Target, a DUF2007 domain-containing protein from Dehalococcoidia: MIEVYKAKGELEAQIIKGMLDSYNIPSVLRSNAASSVHSFVFDGMGEVRVMVPESFAEEATNIINAEYQSDSLKQQEEE

Starting design, an 85-residue minibinder: NNKKEKKKKLFAALLNRVKGLLNYLNSLDDNSEIVEEIKAMIEELIEEIKEALKKDDFSDETTKKIFRKTRKIIKILEKYAKEKQ

Backbone model:
């Protein structure tokens, strides 16, 4: 299992996992602390590592960059 | 269109999750400007996701708009969490 993204909290982590699921890429979420429903605002927006099998790592990274991280800031840099 | 159906499921799950977040924020006894800003952004995101689901619109353009707004909300949530520490 290889880390392909460091999510800021559980909400972002679930988005990345759901997106990879839509491409049939298996993933697991690994966090440094136990999550709870009350804590998703106060878990310090803790890091959640999105992990995929090595064979999927390049595809997963490409999808995340193209579909999730392609915001206006990234598009401006391409100029 | 297996990819489209999976994007539908992603957006439906995201919708439910941000509705839950809005309900949580509404339950707080915190009327600060940052909480009101987060609520307003979530309400906008909810409407954008509902419109995409209604129109069956999961184009890259629509997906990028929804993800961009979600990332903005995450940034402000991070700011809010720091202020409460």
């Amino acid at each position: 299992m290889i880390e392909v993204y460091k999510a800021k909290g559980e909400l972002e982590a679930q988005i990345i996992k759901g997106m990879l699921d839509s491409y049939n890429i298996p993933s697991v979420l690994r966090s440094n602390a136990a999550s709870s429903v009350h804590s998703f605002v106060f878990d310090g927006m803790g890091e959640v590592r999105v992990m995929v099998p090595e064979s999927f790592a390049e595809e997963a990274t490409n999808i995340i960059n193209a579909e999730y991280q392609s915001d206006s800031l990234k598009q401006q840099e391409e100029e | 269109n297996n990819k489209k159906e999976k994007k539908k499921k992603l957006f439906a799950a995201l919708l439910n999750r941000v509705k839950g977040l809005l309900n949580y924020l509404n339950s707080l006894d915190d009327n600060s400007e940052i909480v009101e800003e987060i609520k307003a952004m979530i309400e906008e995101l909810i409407e954008e996701i509902k419109e995409a689901l209604k129109k069956d619109d999961f184009s890259d353009e629509t997906t990028k708009k929804i993800f961009r707004k979600t990332r903005k909300i995450i940034k402000i949530l991070e700011k809010y969490a720091k202020e409460k520490q």

The binder's first and third helices lay against a target helix running from Leu11 to Tyr23. The site also took in the target's strand residue Lys8, a largely hydrophobic loop from Ser39 to Met45, and a second helix bearing Glu67 and Tyr68. All structures and binding changes here were computed, not measured. Replacements always refer to the binder, and the residues they touch belong to the target.

The first candidate was Tyr24Glu + Phe67Met. Tyr24, in helix 1, had rested on the target's Phe40 and Val41, and Phe67, in helix 3, on Ile15 and Tyr68. With these replacements, recognition was predicted to improve, and this became the working design. Glu24 hydrogen-bonded to Ser39 and the backbone of Phe40 and Val41, while Met67 added a contact with Met19. A carboxylate suits exposed backbone NH groups, though either replacement could have supplied the gain.

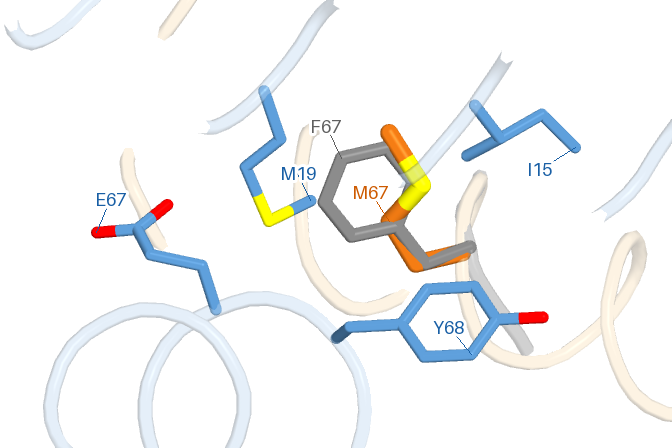
Phe67Met beside the target's Ile15, Met19 and Tyr68, with the old side chain gray, the new one orange and target residues blue. Only one of the repeated predictions is pictured each time, with dashes for its possible hydrogen bonds; the discussion ignores those that don't recur across predictions.

Next came Lys6Arg + Leu10His + Glu78Gln. Lys6 had touched the target's Ser22 and Asn24, Leu10 had covered Gly18 and Met19, and Glu78 had formed a salt bridge with Lys8. The computed verdict was beneficial, and all three were kept. Arg6 lay against the same partners, and Gln78 stayed on Lys8 without the charge pairing. His10 hydrogen-bonded to the backbone of Gly18 and Met19, perhaps because glycine leaves the helix accessible to a polar ring.

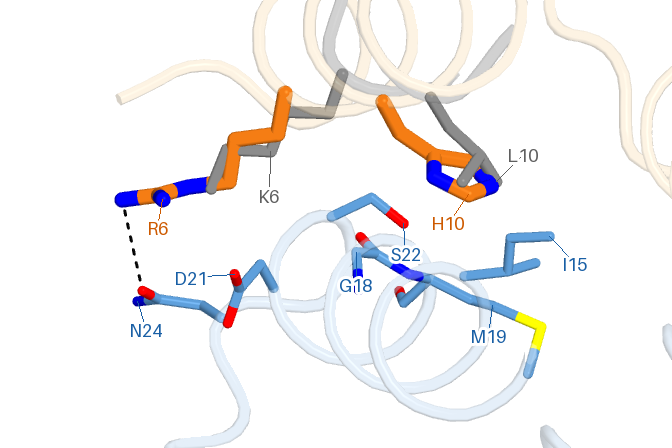
Leu10His and Lys6Arg near the target's Gly18, Met19, Ser22 and Asn24.

In Arg6Gln + Arg68Lys + Leu77Gln, only Arg6 had held firm contacts, with the target's Ser22 and Asn24. Arg68 had grazed Glu67 and Tyr68, and Leu77 had grazed Val41. The set was a large setback for predicted binding. Gln77 gained hydrogen bonds to Phe40 and Asp43, but Gln6 kept only Ser22, and the binder's Lys7 lost Tyr23. Loosening this end of helix 1 may have outweighed the new bonds.

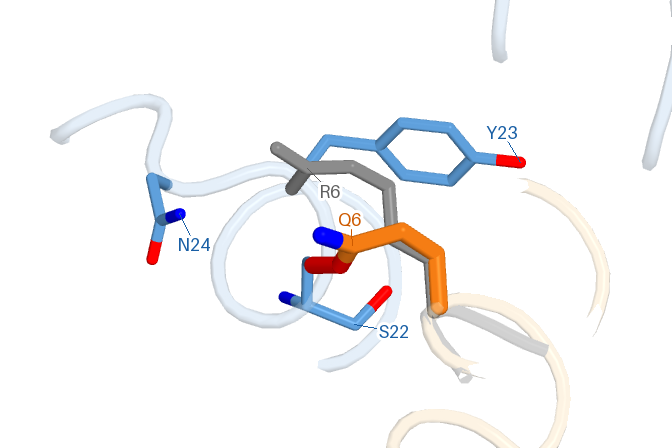
Arg6Gln near the target's Ser22, Tyr23 and Asn24, with the old binder laid onto the new pose.

Arg17Lys + Leu77Glu + Gln85Asp altered an arginine that lay on the target's Leu11 and hydrogen-bonded to Gln14, the leucine near Val41, and the terminal glutamine on Met45. Modelled recognition deteriorated sharply. The binder shifted, Lys17 traded its packing for a salt bridge with Glu10, and neither new acid found a steady partner. Charges were probably a poor match for these greasy surfaces.

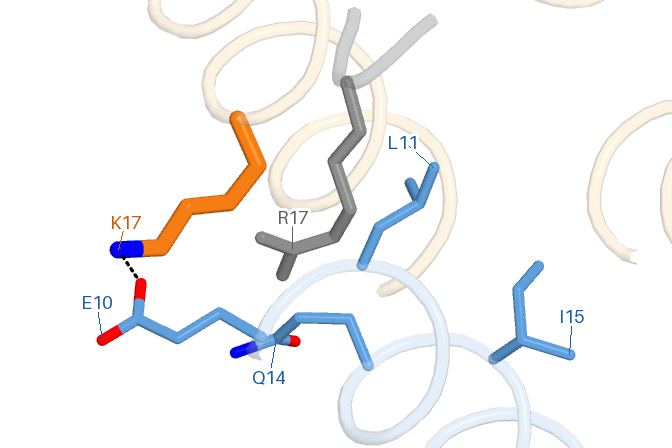
Arg17Lys beside the target's Glu10, Leu11 and Gln14.

His10Leu + Arg17Tyr + Leu77Ile changed the histidine bonded to the target helix, along with the same Arg17 and Leu77. The prediction came back strongly detrimental. Tyr17 reached Phe40 but lost the hydrogen bond to Gln14, and Ile77 still only brushed Val41. Leu10 covered Gly18 and Met19 without bonding to them, a plausible source of the loss.

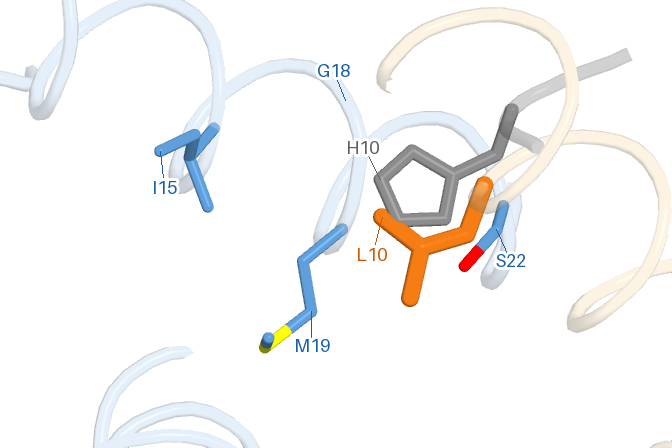
His10Leu against the target's Gly18, Met19 and Ser22.

Arg6Glu + Glu24Lys + Arg68Ala removed the arginine on the target's Ser22 and Asn24, the glutamate on Ser39 and Phe40, and the loosely placed Arg68. Together they set predicted binding far back. Glu6 kept only Ser22, Ala68 had no steady contact, and Lys24 merely skimmed Val41. Lysine cannot accept hydrogen bonds from backbone NH groups, which likely cost the hold on the loop.

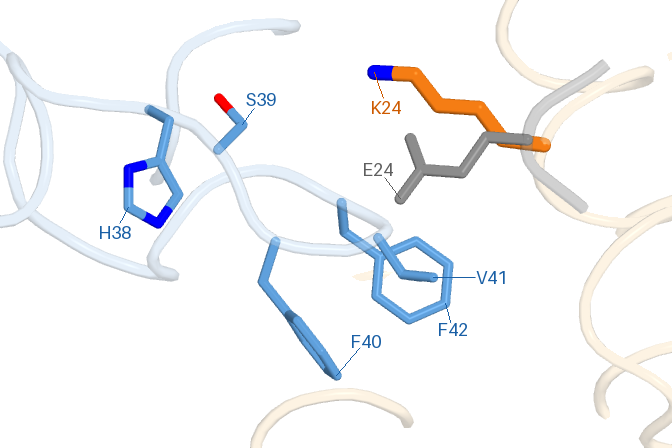
Glu24Lys beside the target's Ser39, Phe40 and Val41.

Leu14Phe + Leu21Phe + Arg68Tyr put aromatic rings where Leu14 had met the target's Ile15, Leu21 had met Leu11 and Phe40, and Arg68 had brushed Glu67 and Tyr68. Recognition was expected to fall steeply. Both phenylalanines touched more of the target and Tyr68 found Leu73 and Gln76, but the binder moved and its Lys7 lost Tyr23 and Glu67. The added bulk may have pushed the helices out of place.

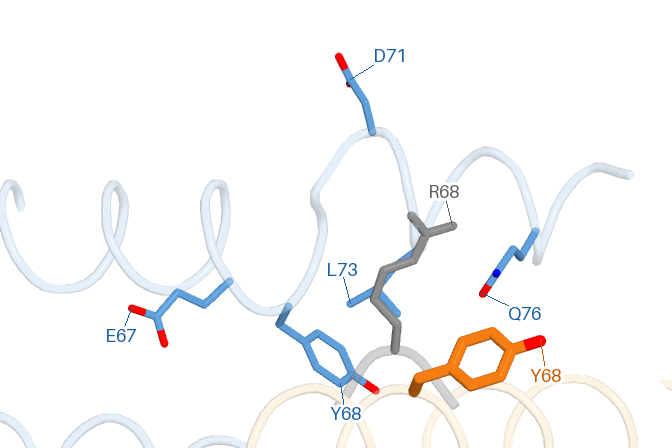
Arg68Tyr near the target's Tyr68, Leu73 and Gln76.

Lys7Arg + Lys64Arg + Arg71Lys kept every charge. Lys7 had engaged the target's Ser22, Tyr23 and Glu67, Lys64 had touched Glu67, and Arg71 had lain on Tyr68 and Gln69. The modelled effect was severely detrimental. Arg7 kept only the Glu67 salt bridge, Arg64 lost contact, and Lys71 bonded to the Tyr68 backbone. The binder's His10 also lost both backbone hydrogen bonds, which may have mattered more than any one swap.

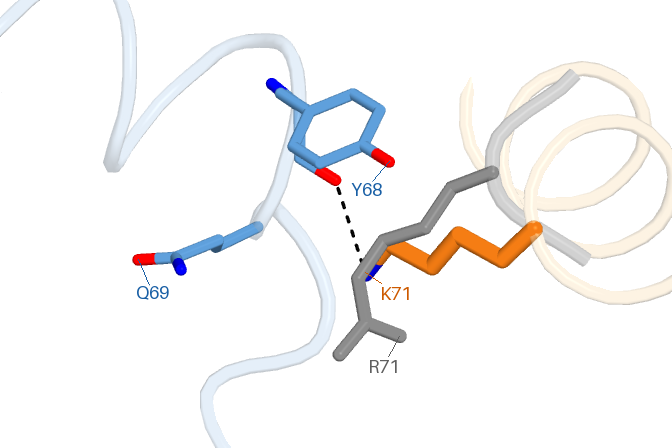
Arg71Lys beside the target's Tyr68 and Gln69.

Arg6Gln + Arg68Met again replaced the arginine on the target's Ser22 and Asn24 and the one at the edge of Glu67 and Tyr68. The pair was a major setback for computed binding. Gln6 only brushed Ser22, Met68 only brushed Ser72, and the binder's Lys7 lost Tyr23 and Glu67. Arg6 looked the likelier loss, but every candidate that removed it also changed Arg68.

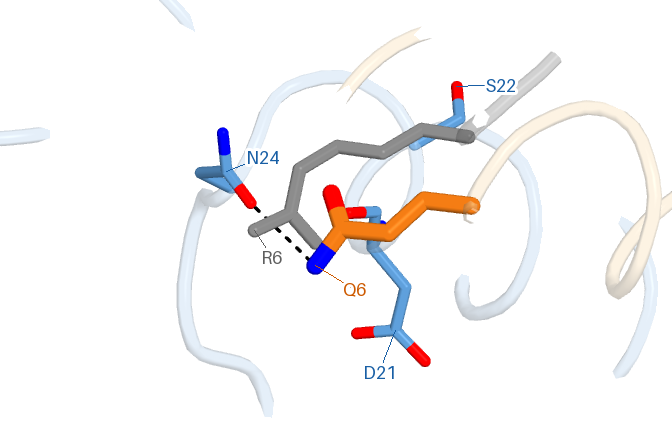
Arg6Gln near the target's Asp21, Ser22 and Asn24.

His10Tyr + Lys64Asn + Gln78Lys changed residues that had sat on the target's Gly18 and Met19, Glu67, and Lys8, respectively. Predicted recognition deteriorated greatly. Tyr10 packed on Ile15, Gly18 and Met19 without histidine's backbone bonds, Asn64 touched Leu73, and Lys78 brought a positive charge close to Lys8. Both the missing bonds and the repulsion probably hurt.

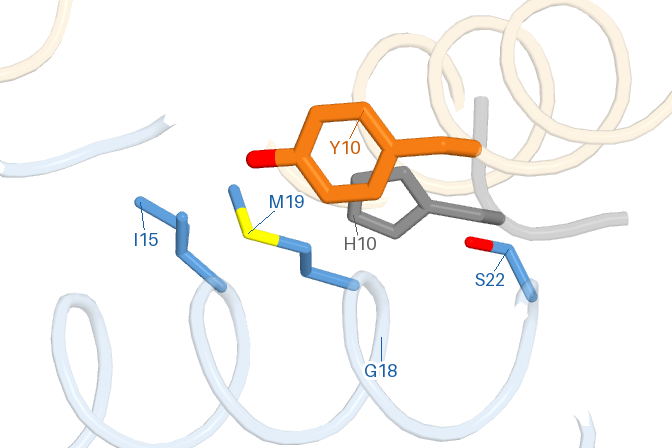
His10Tyr against the target's Ile15, Gly18 and Met19.

Lys7Arg + Leu14Ile + Arg17Leu followed. Lys7 had held the target's Ser22, Tyr23 and Glu67, Leu14 had touched Ile15, and Arg17 had lain across Leu11 and Gln14. The computed verdict was beneficial, and this became the working design. Arg7 retained only the salt bridge, so its bond to Tyr23 was apparently dispensable. Ile14 stayed on Ile15, and the binder's His10 exchanged its backbone bond to Gly18 for one to Ile15. Leu17 packed against Gln14, Ile15 and Phe40, suggesting that a compact hydrophobe fitted there better than arginine, lysine or tyrosine, though it was never tested alone.

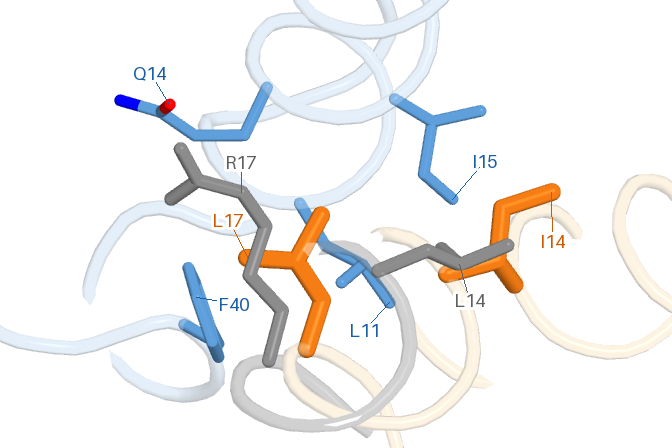
Arg17Leu and Leu14Ile among the target's Leu11, Gln14, Ile15 and Phe40.

Glu47Ala + Ile76Leu involved positions in helices 2 and 3 with no steady target contact. The pair was neutral for predicted binding and was not kept. Neither new side chain engaged the target, which probably explains the indifference.

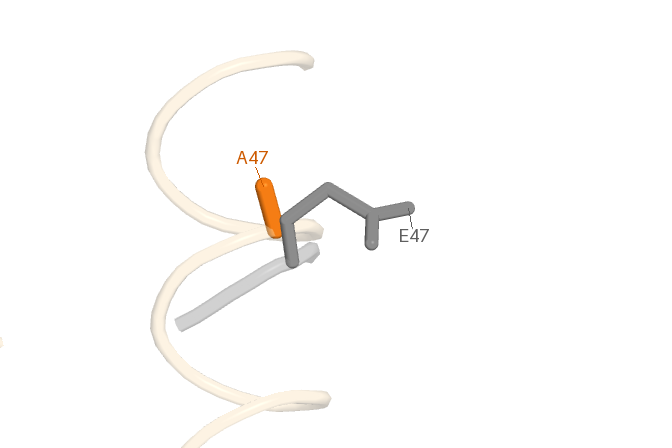
Glu47Ala, with no target residue close enough to be drawn.

In Asp56Gly + Arg71Lys + Lys75Ser, Asp56 had been a loop residue without a partner, Arg71 had packed on the target's Tyr68 and bonded to its backbone, and Lys75 had touched the target's Glu78. Modelled recognition continued essentially unaltered, so the working design stood. Gly56 and Ser75 made no steady contact, while Lys71 reproduced both of arginine's interactions, suggesting that either long donor could serve.

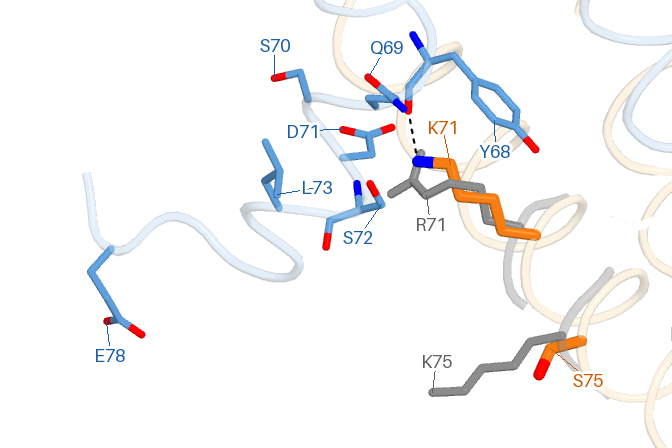
Arg71Lys and Lys75Ser near the target's Tyr68 and Glu78.

Lys64Arg + Lys69Ser replaced one helix 3 lysine that grazed the target's Ser70 and another with no partner. The predicted effect was inconsequential, and neither was adopted. Arg64 also only grazed Ser70 and Ser69 stayed clear, so both positions seemed peripheral.

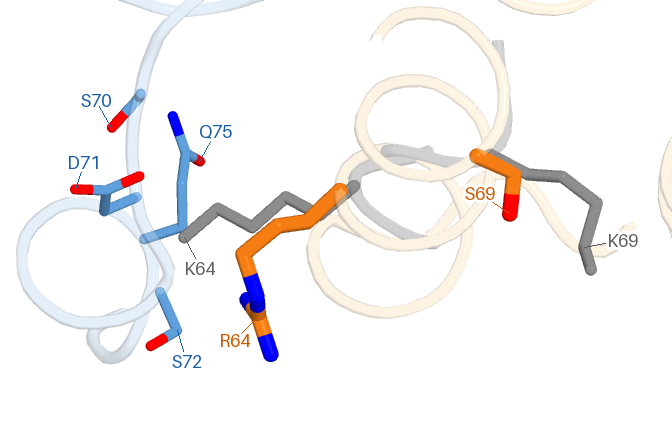
Lys64Arg and Lys69Ser, with the target's Ser70, Asp71 and Ser72.

Glu36Lys + Arg71Lys combined a non-contacting helix 2 position with the arginine on the target's Tyr68. It was a neutral change for computed binding and was set aside. Lys36 found no partner, and Lys71 again preserved the packing and backbone bond.

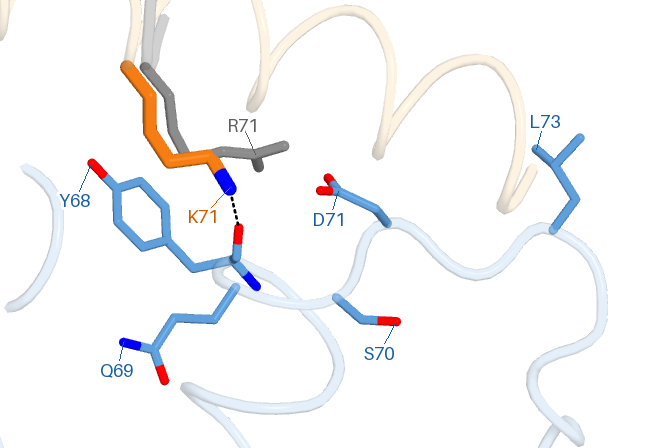
Arg71Lys beside the target's Tyr68, Gln69 and Ser70.

Gly20Glu + Glu33Pro changed residues in helices 1 and 2 that had no lasting contact with the target. Recognition was expected to stay about the same, and the working design was retained. Pro33 remained clear, while Glu20 reached Phe40, perhaps to little effect because an acid offers a phenyl ring little.

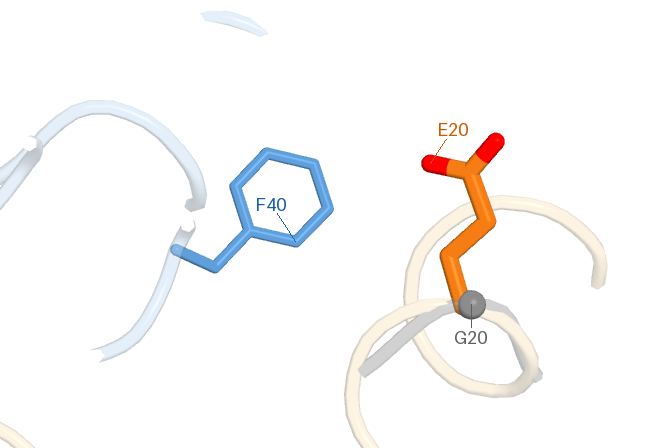
Gly20Glu beside the target's Phe40.

In Lys64Arg + Thr70Val + Arg71Lys, Lys64 had skimmed the target's Ser70, Thr70 had skimmed Ile15 and Tyr68, and Arg71 had held Tyr68. The modelled verdict was inconsequential, and nothing was carried forward. Val70 packed on Ile15, and the other two behaved like their predecessors. Each part of the earlier Lys7Arg + Lys64Arg + Arg71Lys had now been tolerated in another setting, so that loss likely depended on the combination or background.

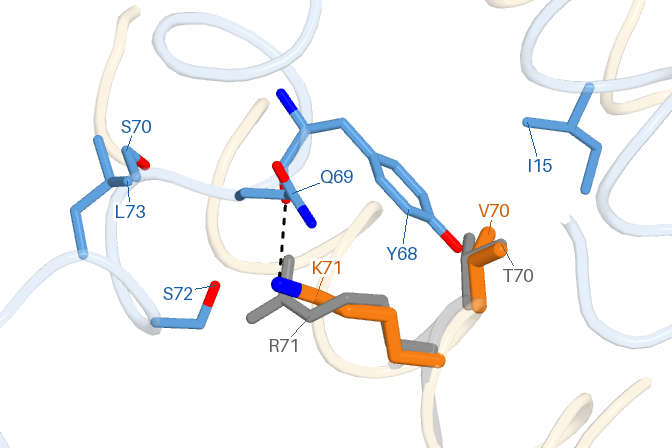
Arg71Lys and Thr70Val near the target's Ile15 and Tyr68.

The best design overall carried Lys6Arg + Lys7Arg + Leu10His + Leu14Ile + Arg17Leu + Tyr24Glu + Phe67Met + Glu78Gln. Its modelled interface was confident, and it was predicted to bind far better than the start.

Final design: NNKKERRKKHFAAILNLVKGLLNELNSLDDNSEIVEEIKAMIEELIEEIKEALKKDDFSDETTKKIMRKTRKIIKILQKYAKEKQ

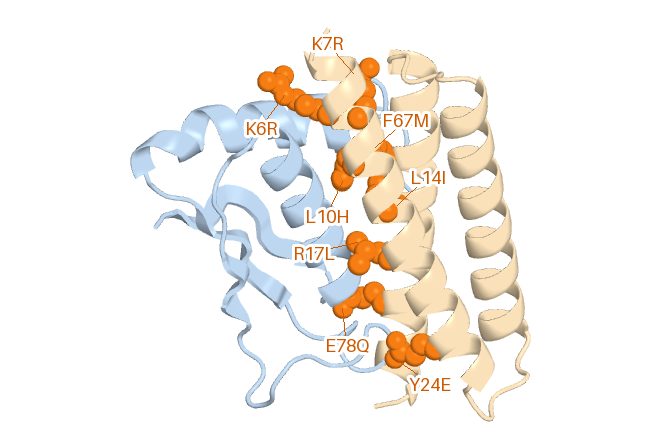
The final complex, with the target pale blue, the binder pale orange and side chains that differ from the start as orange spheres.

The predictions favored a binder whose first helix had a hydrophobic middle and polar anchors on either side. That meant medium-sized aliphatic residues at binder positions 14, 17 and 21, against the target's Ile15 and Phe40. The anchors were histidine at 10, bonding to the helix backbone around Gly18, and glutamate at 24, holding the Ser39 to Val41 loop. Arginine at 6 covered Ser22 and Tyr23, and a positive charge at 7 paired with Glu67. On helix 3, the favored pattern was methionine at 67 and arginine or lysine at 71 against the target's Tyr68, isoleucine at 74 by Leu11, and glutamine at 78 by Lys8.

The predictions disfavored candidates with aromatic rings at binder positions 10, 14, 17 or 21, leucine at 10, lysine at 17, 24 or 78, polar residues at 77, or Arg6 and Arg68 removed together. Since replacements always came in groups, these remain inferences about individual positions.